# Side-chain replacements in a minibinder against an actinomycete peroxiredoxin

## The starting interface

The target is a thioredoxin-dependent peroxiredoxin from Actinomycetes, a member of a family of enzymes that reduce peroxides. The binder is a 71-residue miniprotein. All structures here are computed, and every statement about binding is a prediction drawn from scoring a modeled interface, not a measurement.

Target sequence: MLLYFYPAAMTPGCTTEACDFRDNLARLASLGYEVLGVSKDPIGKLCTFHERDHLSFPLLSDPDLTVHKRYGAYGEKKLYGKVHVGVIRSTFAIGADGLIELAKYNVRAKGHVESLLKTLA

Starting binder: QNHFYLVDGGGSNKPINWKFILELVKDYLSKEEFEKVEKESEEKEKKNGKITLREILKILEKYSKKEKIVR

This is the structural model for those sequences.
């Protein structure tokens, strides 16, 4: 399974990342990966995001940041040379036993899914 | 607030570790809801030999007392 965290639904970067996952679901499935997206956005916003961009994989609303914090997807990040606390764009490959096989923190939305396909191949 | 939202947009018929999914969302479930999902998931796996991502999401939707997971 691929579990990925993104800061905010329907923003340009998060939309790019989600659409790239959508457009490559068949390739990821051939490598043995299902995709689950996680954000702190409320239920209604995720439903709108899913419908608007025709996402063909599940989204999880984690408004209490419980899942984010469990995976280290919330914490310090650099923005324009300054340190902020917030959601860290990240991706985790989870094995059949529930253990993390790959962890990518502080990823850039553009090109991320293509980079994952090269790494997982 | 014990709200979670899973939007089911598809997926494969491949088996999934449903215990991982249940553990992932456990803090959003009451003890009663968790046990009902666990029991039905175990019964379905025993009967069918596997559970898919779509199937575990449906079981979660069934026993959540909040807004249903889409589809």
């Amino acid at each position: 399974m691929l579990l990925y965290f993104y800061p905010a639904a329907m923003t340009p970067g998060c939309t790019t990342e989600a659409c790239d996952f959508r457009d490559n679901l068949a390739r990821l499935a051939s490598l043995g990966y299902e995709v689950l997206g996680v954000s702190k956005d409320p239920i209604g916003k995720l439903c709108t995001f899913h419908e608007r961009d025709h996402l063909s994989f599940p989204l999880l609303s984690d408004p209490d940041l419980t899942v984010h914090k469990r995976y280290g997807a919330y914490g310090e990040k650099k923005l324009y040379g300054k340190v902020h606390v917030g959601v860290i764009r990240s991706t985790f490959a989870i094995g059949a036993d529930g253990l993390i096989e790959l962890a990518k923190y502080n990823v850039r939305a553009k090109g991320h899914v293509e980079s994952l396909l090269k790494t997982l191949a | 607030q014990n709200h979670f939202y899973l939007v089911d947009g598809g997926g494969s018929n491949k088996p999934i570790n449903w215990k991982f999914i249940l553990e992932l969302v456990k803090d959003y479930l009451s003890k009663e809801e968790f046990e009902k999902v666990e029991k039905e998931s175990e019964e379905k796996e025993k009967k069918n030999g596997k559970i898919t991502l779509r199937e575990i999401l449906k079981i979660l939707e069934k026993y959540s007392k909040k807004e249903k997971i889409v589809r």

The binder's first strand runs alongside a target strand, with backbone hydrogen bonds from binder Y5 to target S61 and from binder V7 to target L59. On one face of this pairing, binder F4 and L6 rest on target L60. On the other, Y5 and V7 reach the target helix carrying I43, C47 and H50. A binder loop then passes target A29, E34 and A96.

The binder's first helix sets F20, I21 and L24 against a largely hydrophobic patch formed by target M1, L3, V67, Y71 and I94. Just beyond it, binder D27 forms a salt bridge with target R70, and binder Y28 lies against target D62 to D64. From the third helix, binder L53 and L57 touch target P58.

Each round applies one or two replacements to the parent sequence, meaning the best design so far, and compares the variant with it.

## The strands and chain ends

Round 1 changes Y to N at position 5 and E to F at position 67. In the parent, Y5 lies against target I43 and C47 while its backbone pairs with S61, and E67, on the second strand, only grazes I43. The variant scores below the parent. The model cannot place it reliably, so its contacts are unknown. Exchanging an aromatic ring for a short amide may uncover the target helix, but either replacement could be responsible.

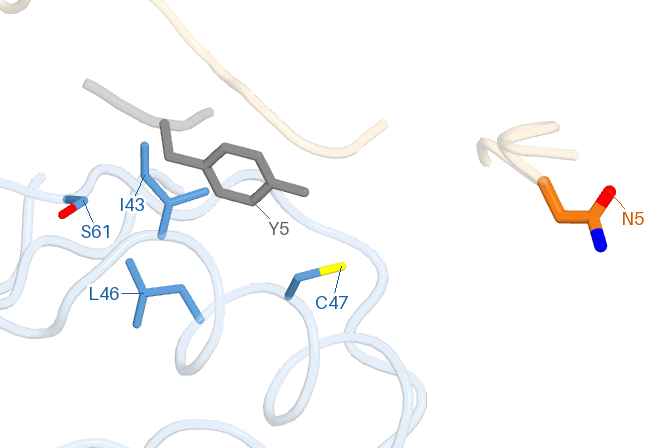
Y to N at position 5, overlaid on the parent's pose near target I43, L46, C47 and S61, with the old side chain in gray, the new one in orange and target residues in blue. Throughout, dashed lines are the polar contacts of just the one model drawn; a bond that most other predictions lack is treated as absent in the text.

Round 2 changes Q to R at position 1 and R to H at position 71, the two ends of the chain. Q1 brushes target D64, and R71 has no consistent partner. Predicted binding is essentially unchanged, and the parent is kept. R1 reaches D64 no better than glutamine does, H71 stays free of the target, and binder V7 adds a contact with target L46. The termini are probably too peripheral to matter much.

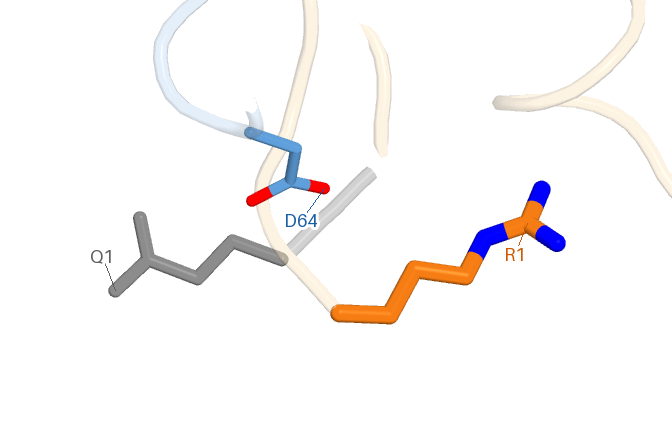
Q to R at position 1, beside target D64.

## The loop between the first strand and first helix

Round 3 changes K to F at position 14, where the lysine donates a hydrogen bond to the backbone of target A29. Predicted affinity is lower. No dependable bound structure emerges, so the cause is uncertain. Phenylalanine cannot make that bond, and its rigid ring may fit too poorly against the target to offer anything in exchange.

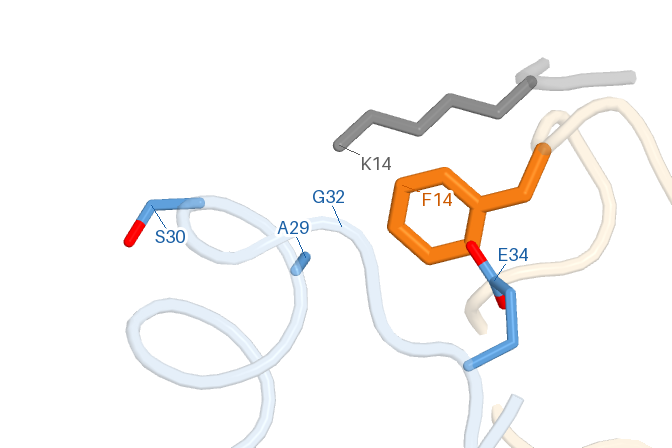
K to F at position 14, overlaid on the parent's pose near target A29, S30, G32 and E34.

Round 4 changes N to K at position 17. The asparagine hydrogen-bonds to the backbone of target A96. By the model, this variant is less likely to bind, and its placement is uncertain. A short amide can meet a backbone group at close range, whereas the longer, charged lysine may overshoot it.

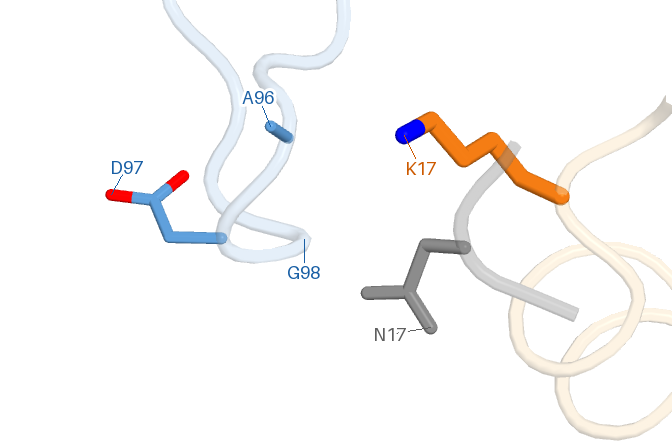
N to K at position 17, near target A96, D97 and G98.

Round 5 changes I to L at position 16, a loop residue resting on target M1. The variant is inferior by the score and has no well-defined position on the target. The two side chains are isomers, so shape is the likelier cause than hydrophobicity. Isoleucine branches next to the backbone and may help hold the loop in place.

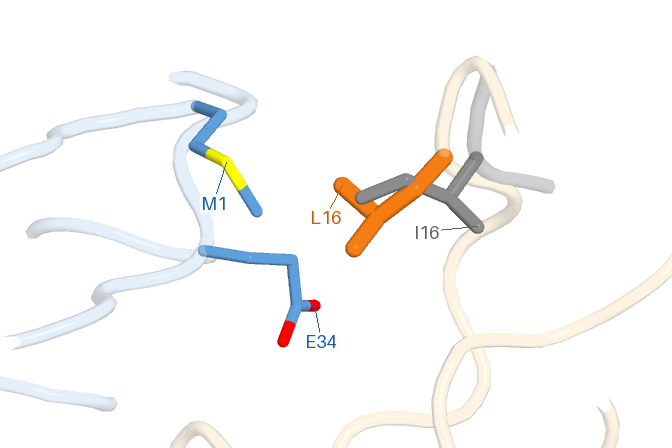
I to L at position 16, overlaid on the parent's pose near target M1 and E34.

## The N-terminus and first strand

Round 6 changes Q to D at position 1, which has only a glancing contact with target D64. The variant scores level with the parent and is not carried forward. D1 is just as marginal a neighbor of D64. Since neither charge at this position shifts the prediction, the residue probably faces mostly solvent.

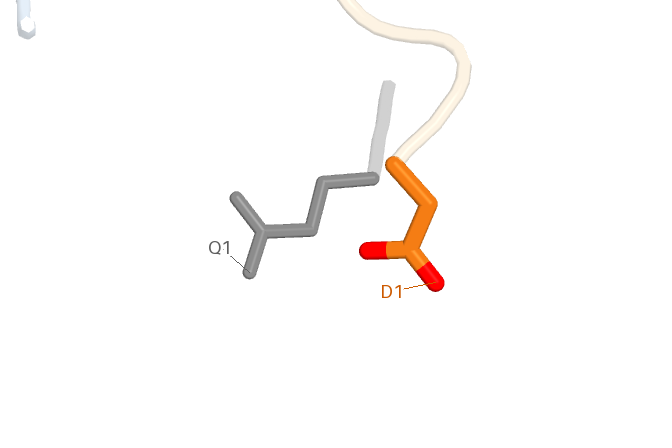
Q to D at position 1, with no target residue close enough to be drawn.

Round 7 changes V to D at position 7. The valine touches target H50, and its backbone pairs with L59. Predicted affinity stays about the same, so the parent remains. The structure does change: the binder shifts, D7 holds no lasting contact, binder F4 leaves target L60, and binder Y5 leaves I43 and C47. The contacts do not explain why the score holds, and the result does not show that aspartate suits the original arrangement.

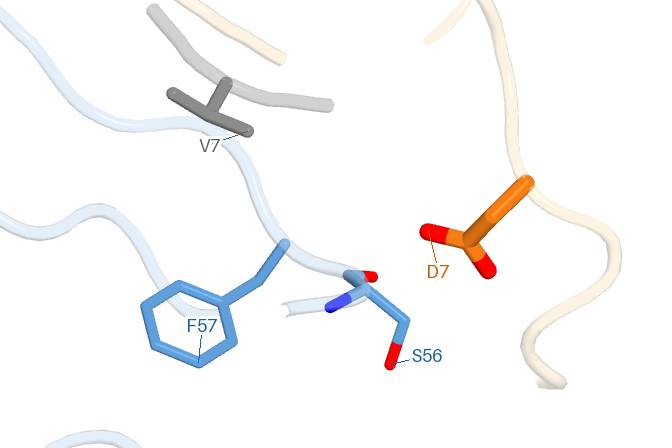
V to D at position 7, with the parent binder overlaid on the variant's pose near target S56 and F57.

## The helices and flanking loops

Round 8 changes F to I at position 20, in the first helix, where the ring touches target M1, Y71 and I94. Predicted binding is about the same, and the replacement is not kept. I20 retains M1 and I94 but loses Y71. Elsewhere, binder V7 gains target L46 and C47, and binder Y28 hydrogen-bonds to D64, while the Y5 contact with C47 and the L24 contact with V67 lapse. The patch appears to accept a smaller hydrophobic residue here, with gains and losses roughly balancing.

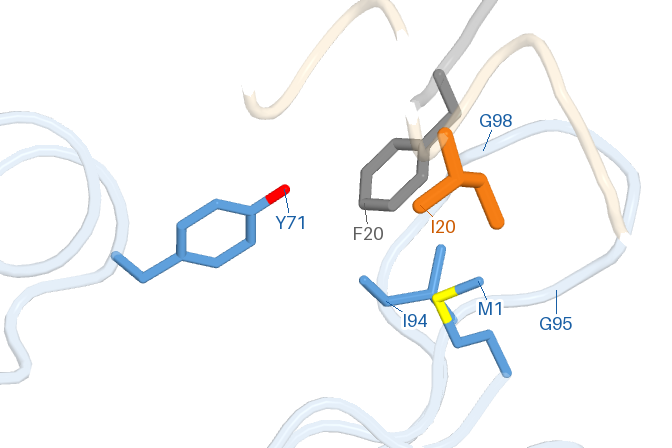
F to I at position 20, among target M1, Y71, I94, G95 and G98.

Round 9 changes N to I at position 17 and L to W at position 53. N17 bonds to the backbone of target A96, and L53, in the third helix, lies on target M1 and P58. This pair scores below the parent, and the model does not settle on a complex. Isoleucine lacks a hydrogen-bonding side chain and tryptophan may crowd M1 and P58, but the effects cannot be separated.

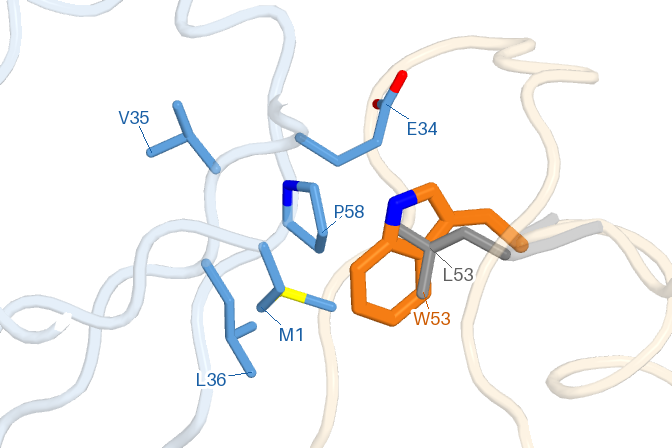
L to W at position 53, near target M1, E34, V35, L36 and P58.

Round 10 changes L to F at position 24. The leucine sits among target L3, V67 and Y71, and its backbone hydrogen-bonds to R70. Predicted binding is reduced, with no trustworthy structure to inspect. Because the side chain remains hydrophobic, a plausible cause is that the larger, flat ring does not fit the space leucine fills.

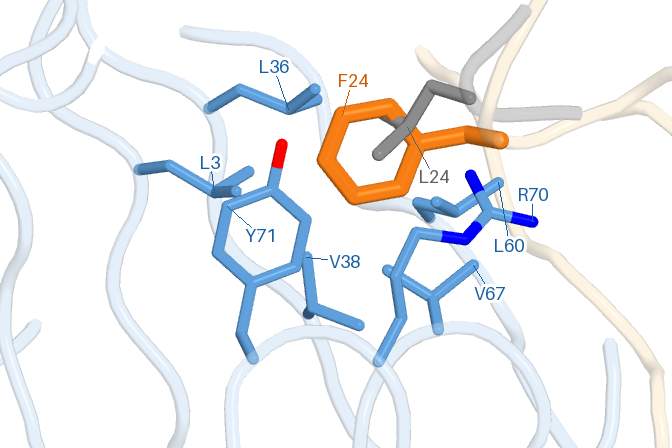
L to F at position 24, overlaid on the parent's pose among target L3, L36, V38, L60, V67, R70 and Y71.

Round 11 changes G to V at position 9 and Y to S at position 28. G9 passes lightly by target H50, S56, F57 and P58. Y28 hydrogen-bonds to target D62 and lies along D62, P63 and D64. The model rates the variant less likely to bind and leaves its orientation unresolved. Valine may hinder a close backbone approach that glycine allows, and serine gives up the ring's broad surface. Either or both could account for the decline.

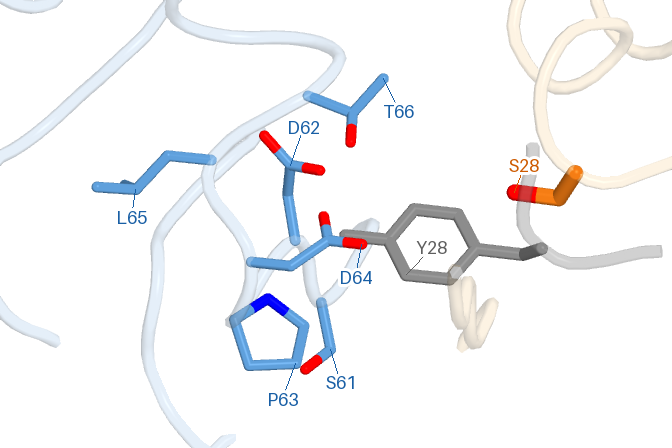
Y to S at position 28, beside the target segment from S61 to T66.

## The sites around target A29 and V67

Round 12 changes K to L at position 14, again removing the lysine that bonds to the backbone of target A29. Predicted affinity is much higher, and the variant becomes the parent sequence. L14 settles against target A29, G32, Y33 and E34, and binder F20 gains a contact with target G98. Covering this surface with a nonpolar side chain appears to be worth more than an exposed hydrogen bond. The lower score with phenylalanine therefore probably reflects the ring's size or shape more than the lost bond.

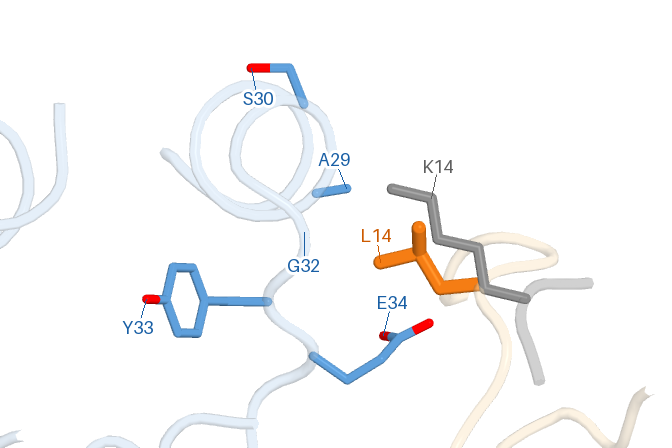
K to L at position 14, against target A29, S30, G32, Y33 and E34.

Round 13 changes L to Y at position 24, whose leucine contacts target L3, V67 and Y71, with a backbone bond to R70. The variant scores far below the new parent and cannot be positioned with confidence. Both aromatic replacements here lower the score, which suggests a pocket with little spare room. Tyrosine may also bury a hydroxyl group without a partner.

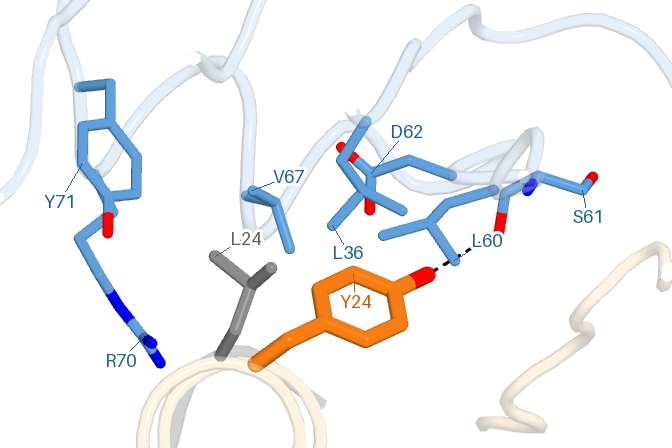
L to Y at position 24, near target L36, L60, S61, D62, V67, R70 and Y71.

## The strands and third helix

Round 14 changes F to L at position 4 and E to L at position 67. F4 rests on target L60, while E67 has no persistent contact in this parent. The variant is superior by the score, and both replacements are carried forward. L4 keeps the contact with L60, and L67 remains away from the target. Relative to the parent, the Y5 backbone bond to target S61 is gained, as are contacts from binder L6 to P58 and from V7 to L46. Binder F20 loses target G98, V25 loses L60, and Y28 loses its bond to D62. A smaller residue at position 4 may let the strands pair more closely, although this round alone cannot divide the credit.

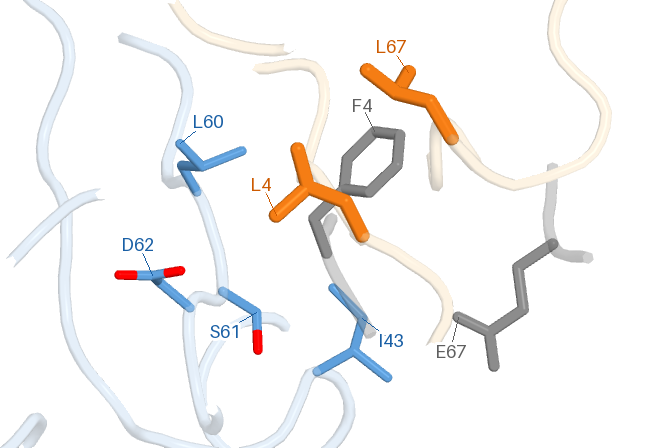
F to L at position 4 and E to L at position 67, with target I43, L60, S61 and D62.

Round 15 changes V to L at position 7. Here the valine touches target L46, C47, H50 and L59 and pairs with the L59 backbone. Predicted binding is improved, and this variant becomes the parent. L7 keeps C47, H50, L59 and the backbone bond, but not L46. Binder I16 gains target E34, while binder L6 and L53 lose P58 and binder V70 loses C47. The longer side chain may fill the space between the target's helix and strand more snugly, though the contacts alone do not account for the gain.

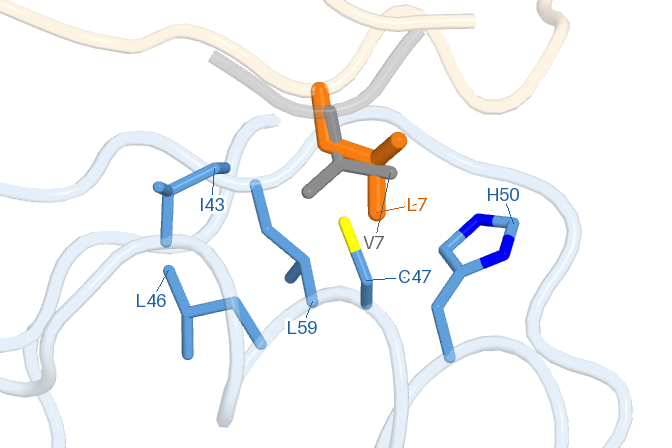
V to L at position 7, among target I43, L46, C47, H50 and L59.

Round 16 changes L to F at position 4, restoring the starting residue where leucine now touches target L60. Predicted affinity is much lower, so leucine stays. F4 makes no sustained contact with the target. Binder G9 loses its backbone bond to target F57, L14 loses Y33, and N17 loses its bond to the D97 backbone. The Y28 bond to D62 and the L53 contact with P58 return but evidently do not compensate. This single replacement shows that the model prefers leucine in this background, perhaps because the ring disturbs the seating of the strand and the loop after it.

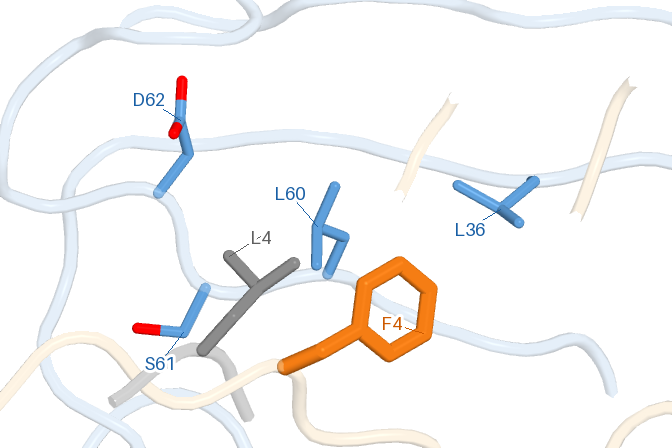
L to F at position 4, near target L36, L60, S61 and D62.

Round 17 changes L to I at position 6 and L to F at position 57. L6 lies on target L60, and L57, in the third helix, no longer touches the target consistently. The variant scores above the parent, and both replacements are kept. I6 maintains the L60 contact, and binder F57 reaches target P58. The backbone of binder G11 now bonds to that of target S56, and N13 and L14 gain backbone bonds to E34, while an S12 bond to E34 is lost. Isoleucine favors strands and aromatic rings stack well on proline, so either replacement, or both, may contribute.

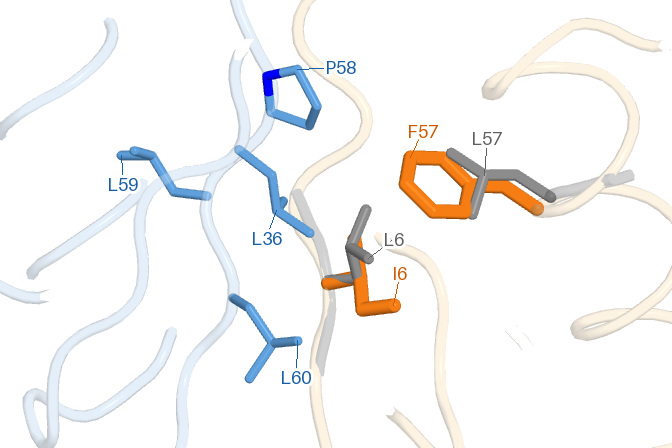
L to I at position 6 and L to F at position 57, with target L36, P58, L59 and L60.

## The resulting complex

The round 17 variant is the best design overall. It scores far above the start, and its interface is predicted with confidence. It carries L4, I6, L7, L14, F57 and L67.

Final binder: QNHLYILDGGGSNLPINWKFILELVKDYLSKEEFEKVEKESEEKEKKNGKITLREIFKILEKYSKKLKIVR

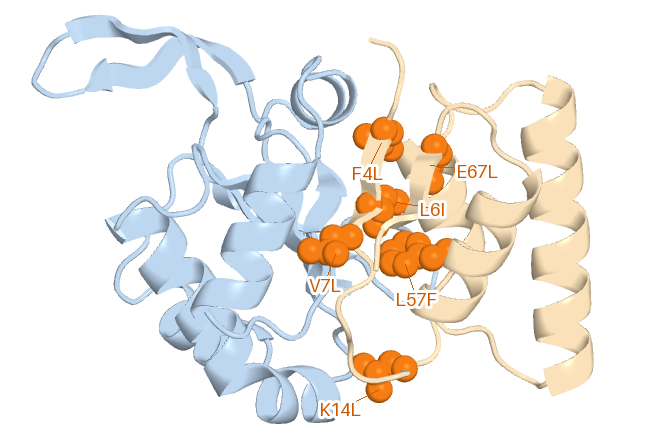
The final complex, with the target in pale blue, the binder in pale orange and side chains that differ from the start as orange spheres.

## What the target wants from a binder

The predictions favor a binder strand that pairs with the backbone of target L59 and S61 and carries hydrophobic side chains on both faces. Leucine at binder position 4 and isoleucine at 6 cover target L60, while Y5 and L7 meet the helix at I43, C47 and H50. The following loop extends the hydrogen bonding, with G9 and G11 reaching target F57 and S56. In that loop, the model favors leucine at 14 for the surface from A29 to E34, isoleucine at 16, and asparagine at 17 for the backbone of A96 and D97.

The patch around target M1, L3, Y71 and I94 is best matched by leucine at binder position 24 and a hydrophobic residue at 20, where phenylalanine and isoleucine score alike. Phenylalanine at 57 covers target P58, but its benefit, like those of I6 and L67, is not tested in isolation. The case for keeping Y5, G9, Y28 and L53 likewise rests on paired replacements.

The predictions argue against aromatic rings at positions 4, 14 and 24, leucine at 16 and lysine at 17. Changing the charge at the chain ends makes little difference. Overall, the model rewards medium-sized aliphatic side chains that fit the surface while leaving the backbone hydrogen bonds intact.